Designing a minibinder against Xanthomonas Blc

A binder at this site on Blc, an outer membrane lipoprotein from Xanthomonas, has to satisfy two kinds of chemistry at once. Nonpolar side chains on a strand and a short helix lie near loops carrying both positive and negative charges, and any charge that the binder buries must be repaid for the water it loses. All structures and binding outcomes here come from computer prediction, and none is measured experimentally.

Target sequence: MSKIMGTWYVIARMPNAVERGHVTSRDEYTLVEDGKVAVRYLYRDGFGEPEKQVNARASVDADSGNRDWRVWFYKVIPAKQRILEIAPDGSWMLISYPGRDLAWIFSRKPDMSRDQYRMLVNKMRDDYSIYTDKLKRVPQLREQVDRLGFEVPNKR

Starting binder, 67 residues: SNESYKQLMKRLKALEKSGDPDKDEVIEIIQKLFEKLEKADEEGDEEAARLYFRAIMFGLKILGLND

Folding the sequences together gives this model.
Amino acid sequence: MSKIMGTWYVIARMPNAVERGHVTSRDEYTLVEDGKVAVRYLYRDGFGEPEKQVNARASVDADSGNRDWRVWFYKVIPAKQRILEIAPDGSWMLISYPGRDLAWIFSRKPDMSRDQYRMLVNKMRDDYSIYTDKLKRVPQLREQVDRLGFEVPNKR
Amino acid sequence: SNESYKQLMKRLKALEKSGDPDKDEVIEIIQKLFEKLEKADEEGDEEAARLYFRAIMFGLKILGLND
Repeated sequence: MSKIMGTWYVIARMPNAVERGHVTSRDEYTLVEDGKVAVRYLYRDGFGEPEKQVNARASVDADSGNRDWRVWFYKVIPAKQRILEIAPDGSWMLISYPGRDLAWIFSRKPDMSRDQYRMLVNKMRDDYSIYTDKLKRVPQLREQVDRLGFEVPNKR
Repeated sequence: SNESYKQLMKRLKALEKSGDPDKDEVIEIIQKLFEKLEKADEEGDEEAARLYFRAIMFGLKILGLND
């Protein structure tokens, strides 16, 4: 559990209405008691916009090896996540939503090399059978805005 | 079960006008709207997804949970 806690930048994710047009997106995980995690989703609608926060709480299934999470956003919106793989050095995670066409690439750093990104996308497709053609990169740095494959911010 | 957006919105507006809205009913409506939002996302229906997202935010306001 301690290796999963802390800050995870959203490098890429499948399109969805909840995260659409967000930049600088990241999750912060804090262990609040055994098997219970406080989740903060942090984002901006544009690089010139104020940071916003969504709070959630997660229950983590120890019997799954801490891979299966049940998450409640705003206390009332249920969600799931499954940790597919954590890097051996702890630098990235691959995440899916069981039963939905949703997936995420998380990193400890906001920037990721092109080669590492391609390797992770290929791993999601080849090892976990995820249809990655829809995957969108999240701008974490202002110079990434308008680059091919990156989400268009809600505001400039 | 298969309530339309219009039926769900009518229920939410009635609950907003109540002096003591049934929070469990508001939560039920929010969750139904979220299921519609997820389906709209999968179908690529951006207009419907934005509509459902706004309705969810309205429901969260009734509960005092959005900002």

In the starting model, the binder's second helix runs from target Val76 and Ile77 to target Ala17 and Arg100. Its third helix reaches target Arg20 and Tyr74, and its tail touches target Val76. Each mutant is made from the running best, initially this design, and compared with it.

1. F34L+D41W weakens predicted binding. In the starting design, binder Phe34 rests on target Ile77, while binder Asp41 lies against target Asn16 and Ala17 and hydrogen-bonds to the Ala17 backbone. The mutant cannot be placed reliably on the target. A smaller nonpolar contact at 34 or a bulky ring at 41 could be responsible, and the pair does not separate them.

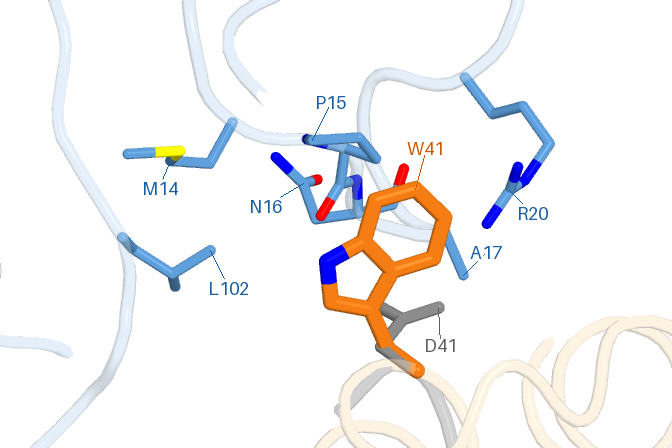
D41W near target Asn16, Ala17 and Arg20, with the mutant laid onto the earlier pose (old side chain gray, new one orange, target residues blue). Dashes in these pictures mark polar contacts in a single prediction; the text follows the consensus of the predictions, so the two can differ.

2. With E42D, predicted affinity is higher. Binder Asp42, in the second helix, keeps the salt bridge that Glu42 makes with target Arg100, and binder Asp41 now pairs with that arginine too. Shortening the side chain by one carbon may let the acids gather more closely around the positive charge. This mutant becomes the running best.

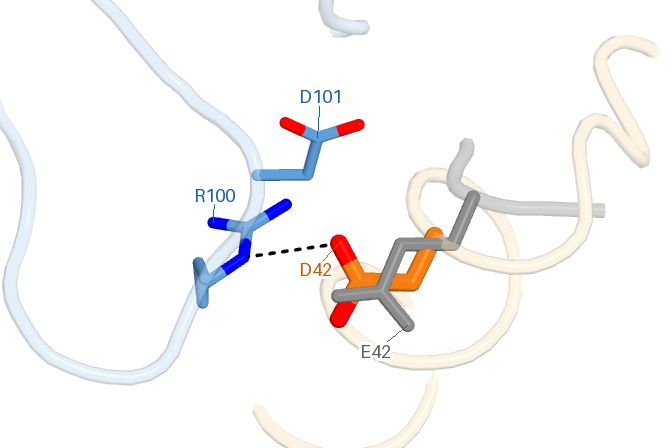
E42D beside target Arg100 and Asp101.

3. The D42Y mutant is predicted to bind more weakly. Tyrosine cannot reproduce the salt bridge from binder Asp42 to target Arg100, and no dependable binding arrangement emerges. The lost charge and the added bulk are both plausible causes, and Asp42 stays.

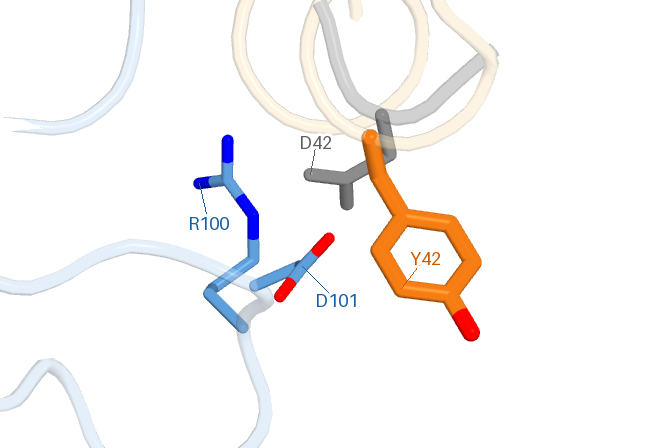
D42Y with target Arg100 and Asp101.

4. E38Y lowers predicted affinity. Binder Glu38, a helical turn before Asp42, hydrogen-bonds to target Tyr97 and both lies against and pairs with target Arg100. Tyrosine touches target Arg100 and Leu102 but makes neither polar interaction, and the bridge from binder Asp41 to Arg100 also disappears. The large ring seems to offer too little in return, so Glu38 remains.

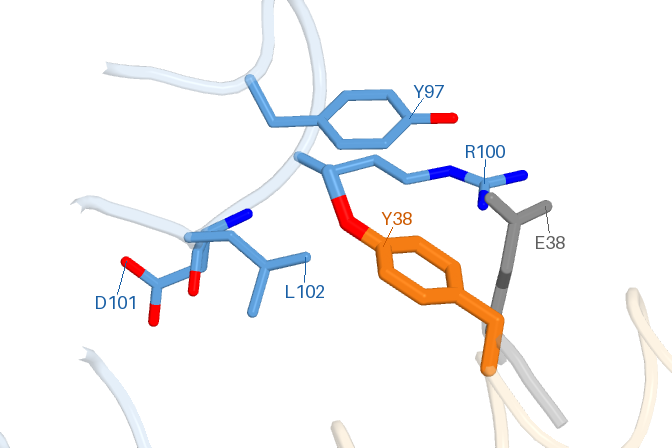
E38Y among target Tyr97, Arg100 and Leu102.

5. For D42W, predicted binding is much weaker. The binder again gives up its Asp42 salt bridge to target Arg100, and the model finds no convincing way to dock it. Together with the tyrosine result, this suggests that a large neutral ring is a poor substitute for a small acid here.

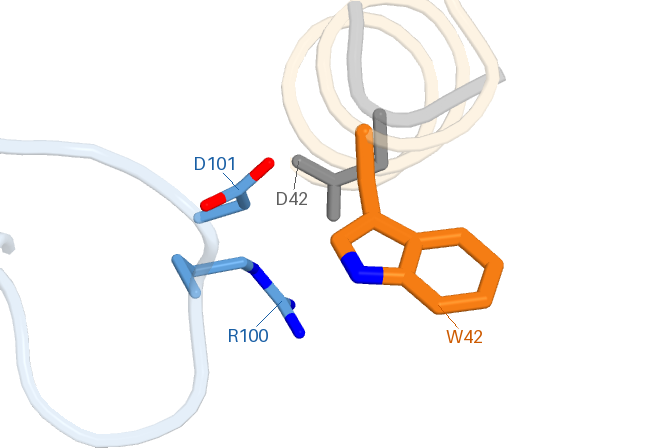
D42W next to target Arg100 and Asp101.

6. N66R leaves predicted affinity essentially unchanged. Asn66, in the binder's tail, lies against target Tyr74, whereas arginine only grazes it. That contact appears to be worth little, and the running best keeps asparagine.

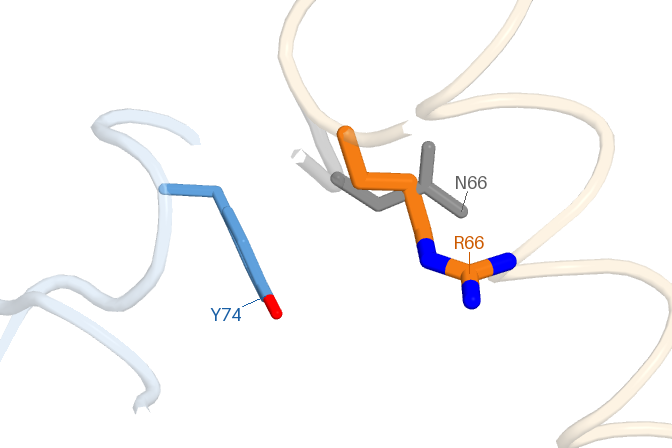
N66R near target Tyr74.

7. A49R+L65R is predicted to bind far more weakly. Binder Ala49, in the third helix, just reaches target Ala17, and Leu65 in the tail covers target Val76. Both changes put a long, charged side chain opposite a nonpolar one, and the complex becomes too uncertain to read. Either arginine could be costly to bury, and neither is kept.

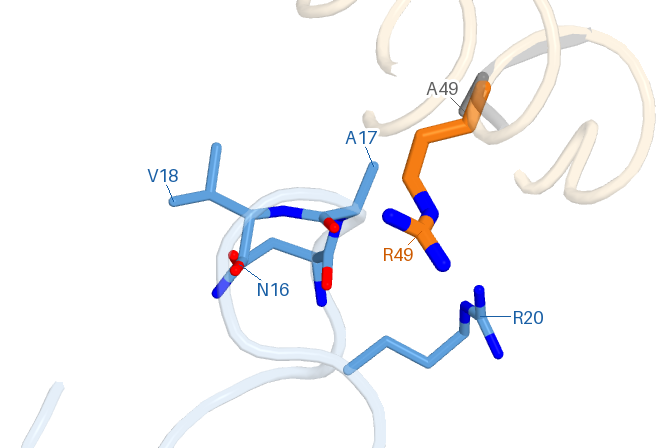
A49R near target Ala17, Val18 and Arg20, with the mutant laid onto the earlier pose.

8. F34H makes little difference to predicted binding. Binder Phe34 sits on target Ile77, but the more polar histidine meets target Pro78, with the binder in a different pose. The similar outcome therefore does not show that the two rings do the same job. Phe34 is retained.

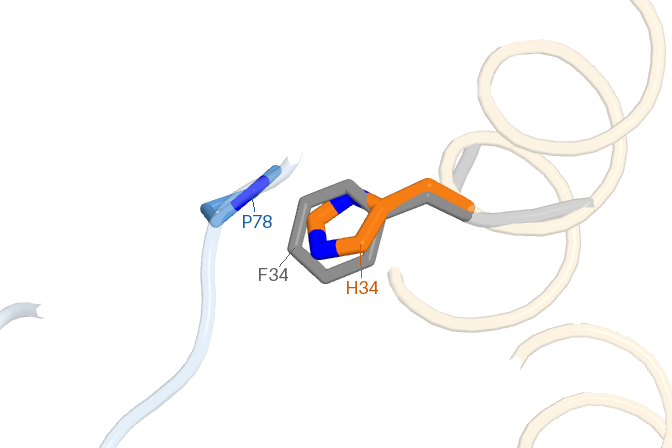
F34H beside target Pro78, with the old binder laid onto the new pose.

9. Predicted binding is stronger with E38L. Binder Leu38 gives up the glutamate's hydrogen bond and salt bridge but nestles against target Tyr97 and Arg100. Binder Phe34 gains target Ala79, and binder Asp42 gains a hydrogen bond to the backbone of target Asp101. Meanwhile, binder Leu37 leaves target Ala17 and binder Asp41 loses its bridge to Arg100. An aromatic ring and an arginine's carbon chain both offer nonpolar surface, which a compact leucine may cover better than tyrosine and without the cost of burying a charge. Leu38 joins the running best.

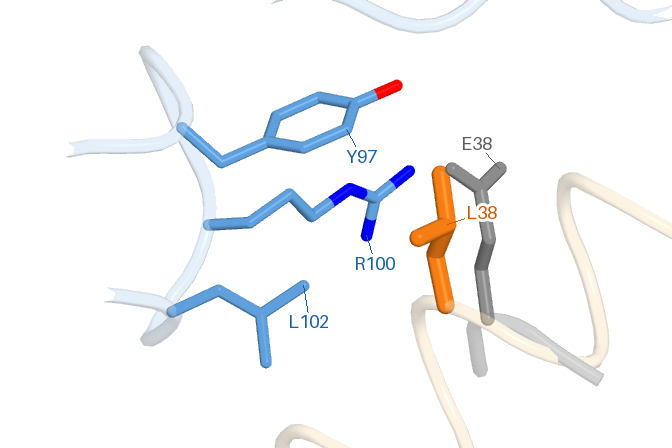
E38L among target Tyr97, Arg100 and Leu102.

10. D42E gives about the same predicted affinity. Binder Asp42 lies against target Arg100, pairs with its charge and bonds to the target Asp101 backbone, while glutamate only brushes Arg100, Asp101 and Lys134. These looser contacts do not explain the even result, though the negative charge is preserved. Asp42 stays.

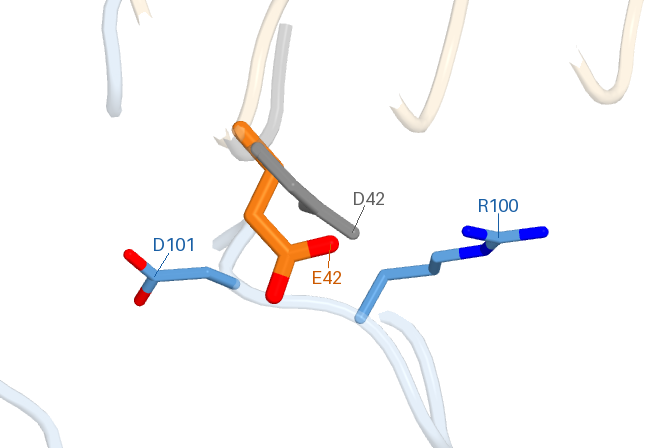
D42E with target Arg100 and Asp101.

11. With D42H, the binder is predicted to bind more weakly. Histidine makes only glancing contact with target Asp101, losing both the salt bridge and the backbone hydrogen bond. Binder Phe34 also comes off target Ala79, and binder Leu38 off target Tyr97. Even a smaller, polar ring falls short, which suggests that the acid at 42 helps seat the whole helix. The change is dropped.

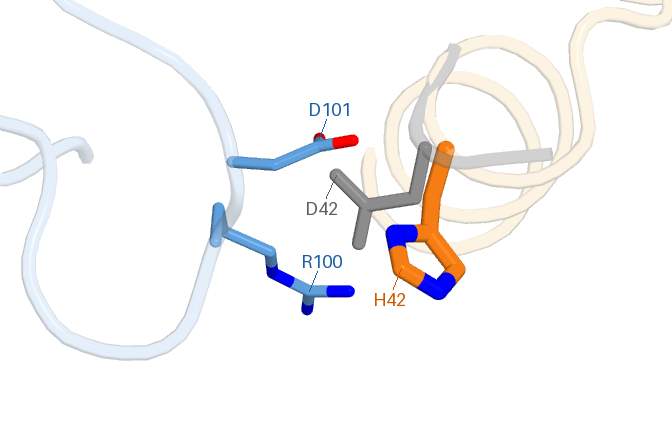
D42H beside target Arg100 and Asp101.

12. D67T has no clear effect on predicted binding. The binder's last residue, Asp67, skims target Gln53 and Tyr74, and threonine makes no lasting contact. A mobile chain end probably contributes little in either form, and the running best is unchanged.

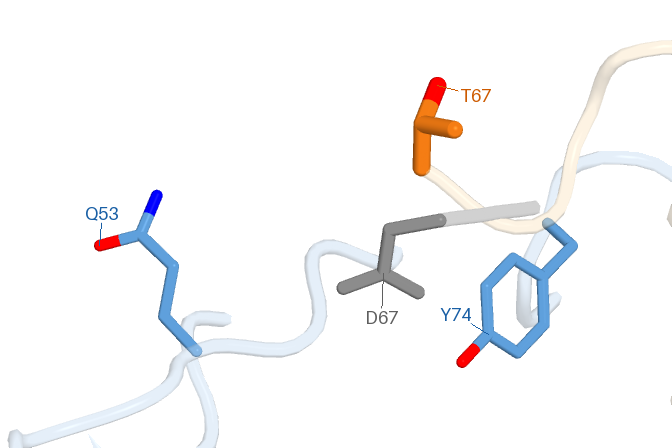
D67T near target Gln53 and Tyr74.

13. Predicted affinity is much lower for I30W+K39L. In the binder's second helix, Ile30 fits against target Ile77, while Lys39 is only just within reach of target Arg100. The mutant has no trustworthy placement. Tryptophan crowding a close nonpolar contact is a reasonable suspect, but neither change is tested alone, and both are discarded.

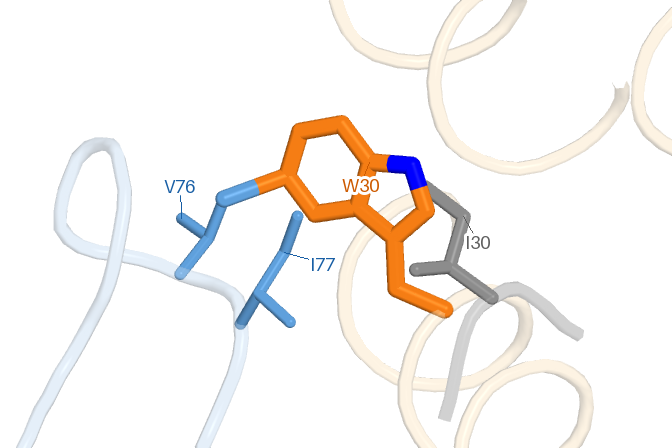
I30W beside target Val76 and Ile77.

14. N66Q is predicted to bind about as tightly as the running best. Binder Asn66 now has only fleeting contact with target Tyr74, and the longer glutamine reaches it with a hydrogen bond. An exposed hydrogen bond may do little more than replace one to water, so there is no clear gain and Asn66 stays.

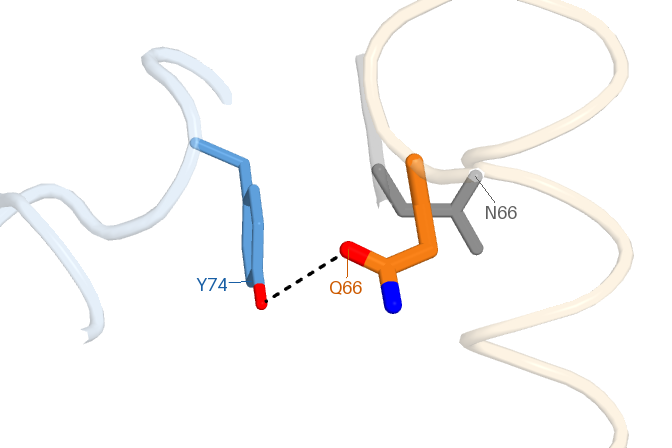
N66Q with target Tyr74.

15. L38Q results in weaker predicted binding. Binder Gln38 hydrogen-bonds to target Tyr97, touches target Arg100 and makes a backbone hydrogen bond with it, while binder Leu37 regains target Ala17. However, leucine's nonpolar contact with Tyr97 is gone, as are the contact of binder Phe34 with target Ala79 and the bond from binder Asp42 to the target Asp101 backbone. New hydrogen bonds apparently cannot make up for the fit that leucine allows, and Leu38 is kept.

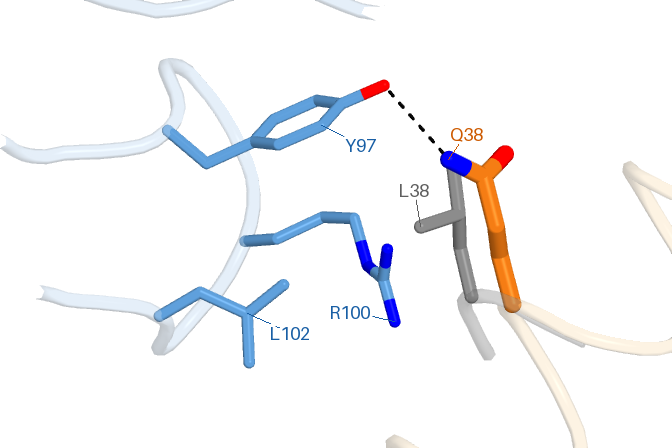
L38Q among target Tyr97, Arg100 and Leu102.

16. The K39E mutant is predicted to bind more tightly. Lysine and glutamate at binder position 39 both sit at the fringe of target Arg100, so direct contacts do not account for the gain. Charges act over a distance, however, and reversing this one plausibly turns repulsion from the arginine into attraction. Glu39 is carried forward.

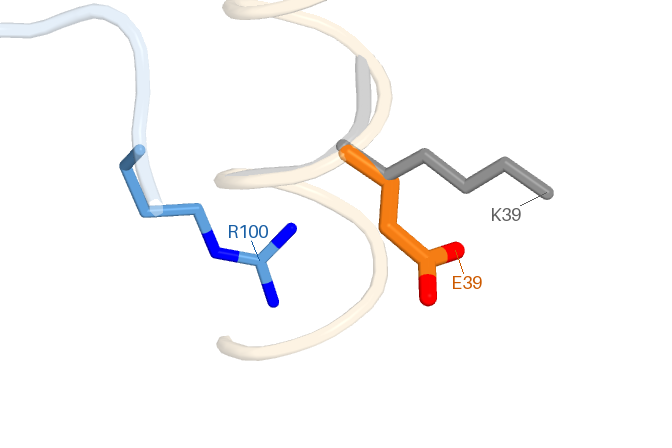
K39E near target Arg100.

17. D42E, now alongside Glu39, leaves predicted affinity about level. This time binder Glu42 preserves the salt bridge to target Arg100 and the bond to the target Asp101 backbone. It also leans on Asp101 and makes a backbone hydrogen bond with target Lys134. With Leu38 present, the charge seems to matter more than the length of the acid. The running best keeps Asp42.

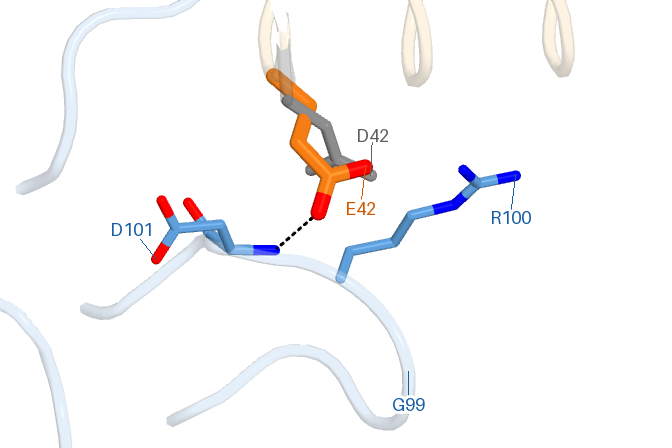
D42E beside target Gly99, Arg100 and Asp101.

18. R50D+F53L raises predicted affinity. In the third helix, binder Arg50 presses its positive charge close to target Arg20, whereas Asp50 merely grazes target Ala17. Binder Phe53 touches target Val18, and the smaller leucine contacts both Ala17 and Val18. Binder Glu46 also settles against target Arg20, and binder Asp42 against target Asp101. Relief of repulsion and a closer nonpolar fit are both credible, but their shares are unknown. Both changes enter the running best.

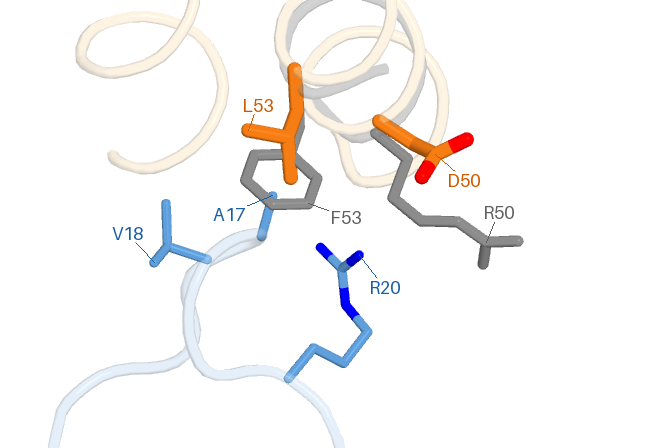
R50D+F53L with target Ala17, Val18 and Arg20.

19. A55G barely alters predicted binding. Neither alanine nor glycine at this position in the binder's third helix holds a contact with the target. Glycine tends to loosen a helix, but no penalty is evident here, and Ala55 remains.

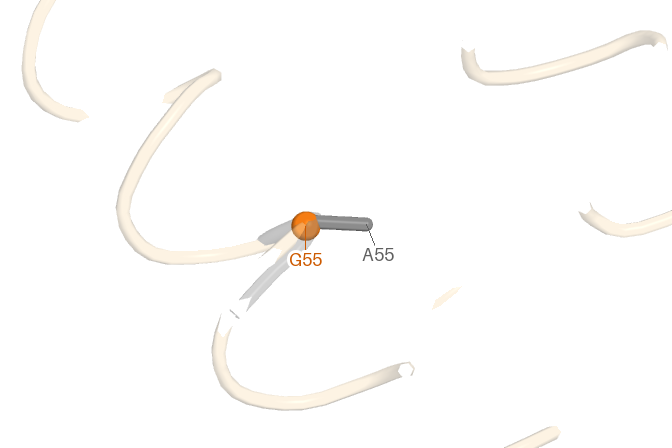
A55G, with no target residue close enough to be drawn.

The overall best is mutant 18, which combines E38L+K39E+E42D+R50D+F53L. Its predicted binding is much stronger than that of the starting design, and its interface is modelled with confidence.

Final binder: SNESYKQLMKRLKALEKSGDPDKDEVIEIIQKLFEKLLEADDEGDEEAADLYLRAIMFGLKILGLND

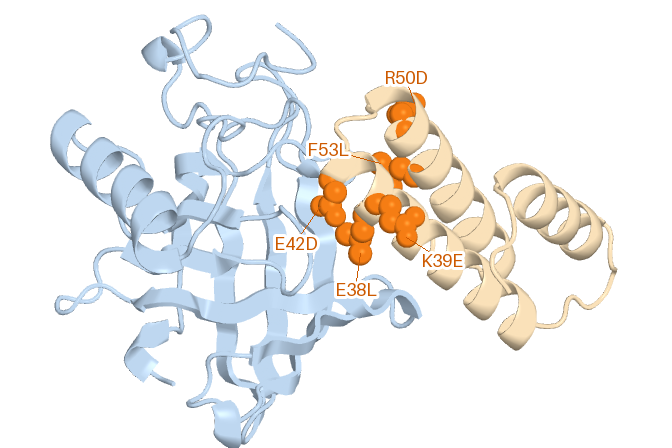
The whole final complex, with the target pale blue, the binder pale orange and the side chains that differ from the start as orange spheres.

The predictions favor a binder that surrounds target Arg100 with negative charge while covering the nonpolar surface beside it. Binder position 42 calls for an acid, with aspartate preferred at first and glutamate comparable once Leu38 is present. Glutamate is favored over lysine at 39, and binder Glu35 also pairs with Arg100 in the final model. Position 38, against target Tyr97 and Arg100, is best served by leucine among the residues tried.

The rest of the modelled interface is largely nonpolar. Binder Ile27, Ile30, Phe34, Leu60 and Leu65 cover target Tyr74, Val76, Ile77 and Ala79, while binder Gln31 and Asp41 bond to the backbone of target Val76 and Ala17. These roles rest mainly on the structure, since few are tested singly. Near target Ala17, Val18 and Arg20, the predictions favor binder Asp50 and Leu53 as a pair.

The predictions argue against rings at 42, tyrosine or glutamine at 38, and probably positive charges facing either target arginine. Tryptophan at 30 or 41 and arginine at 49 or 65 are also suspect, though each appears only in a double mutant. The changes tried at binder positions 55, 66 and 67 make little predicted difference.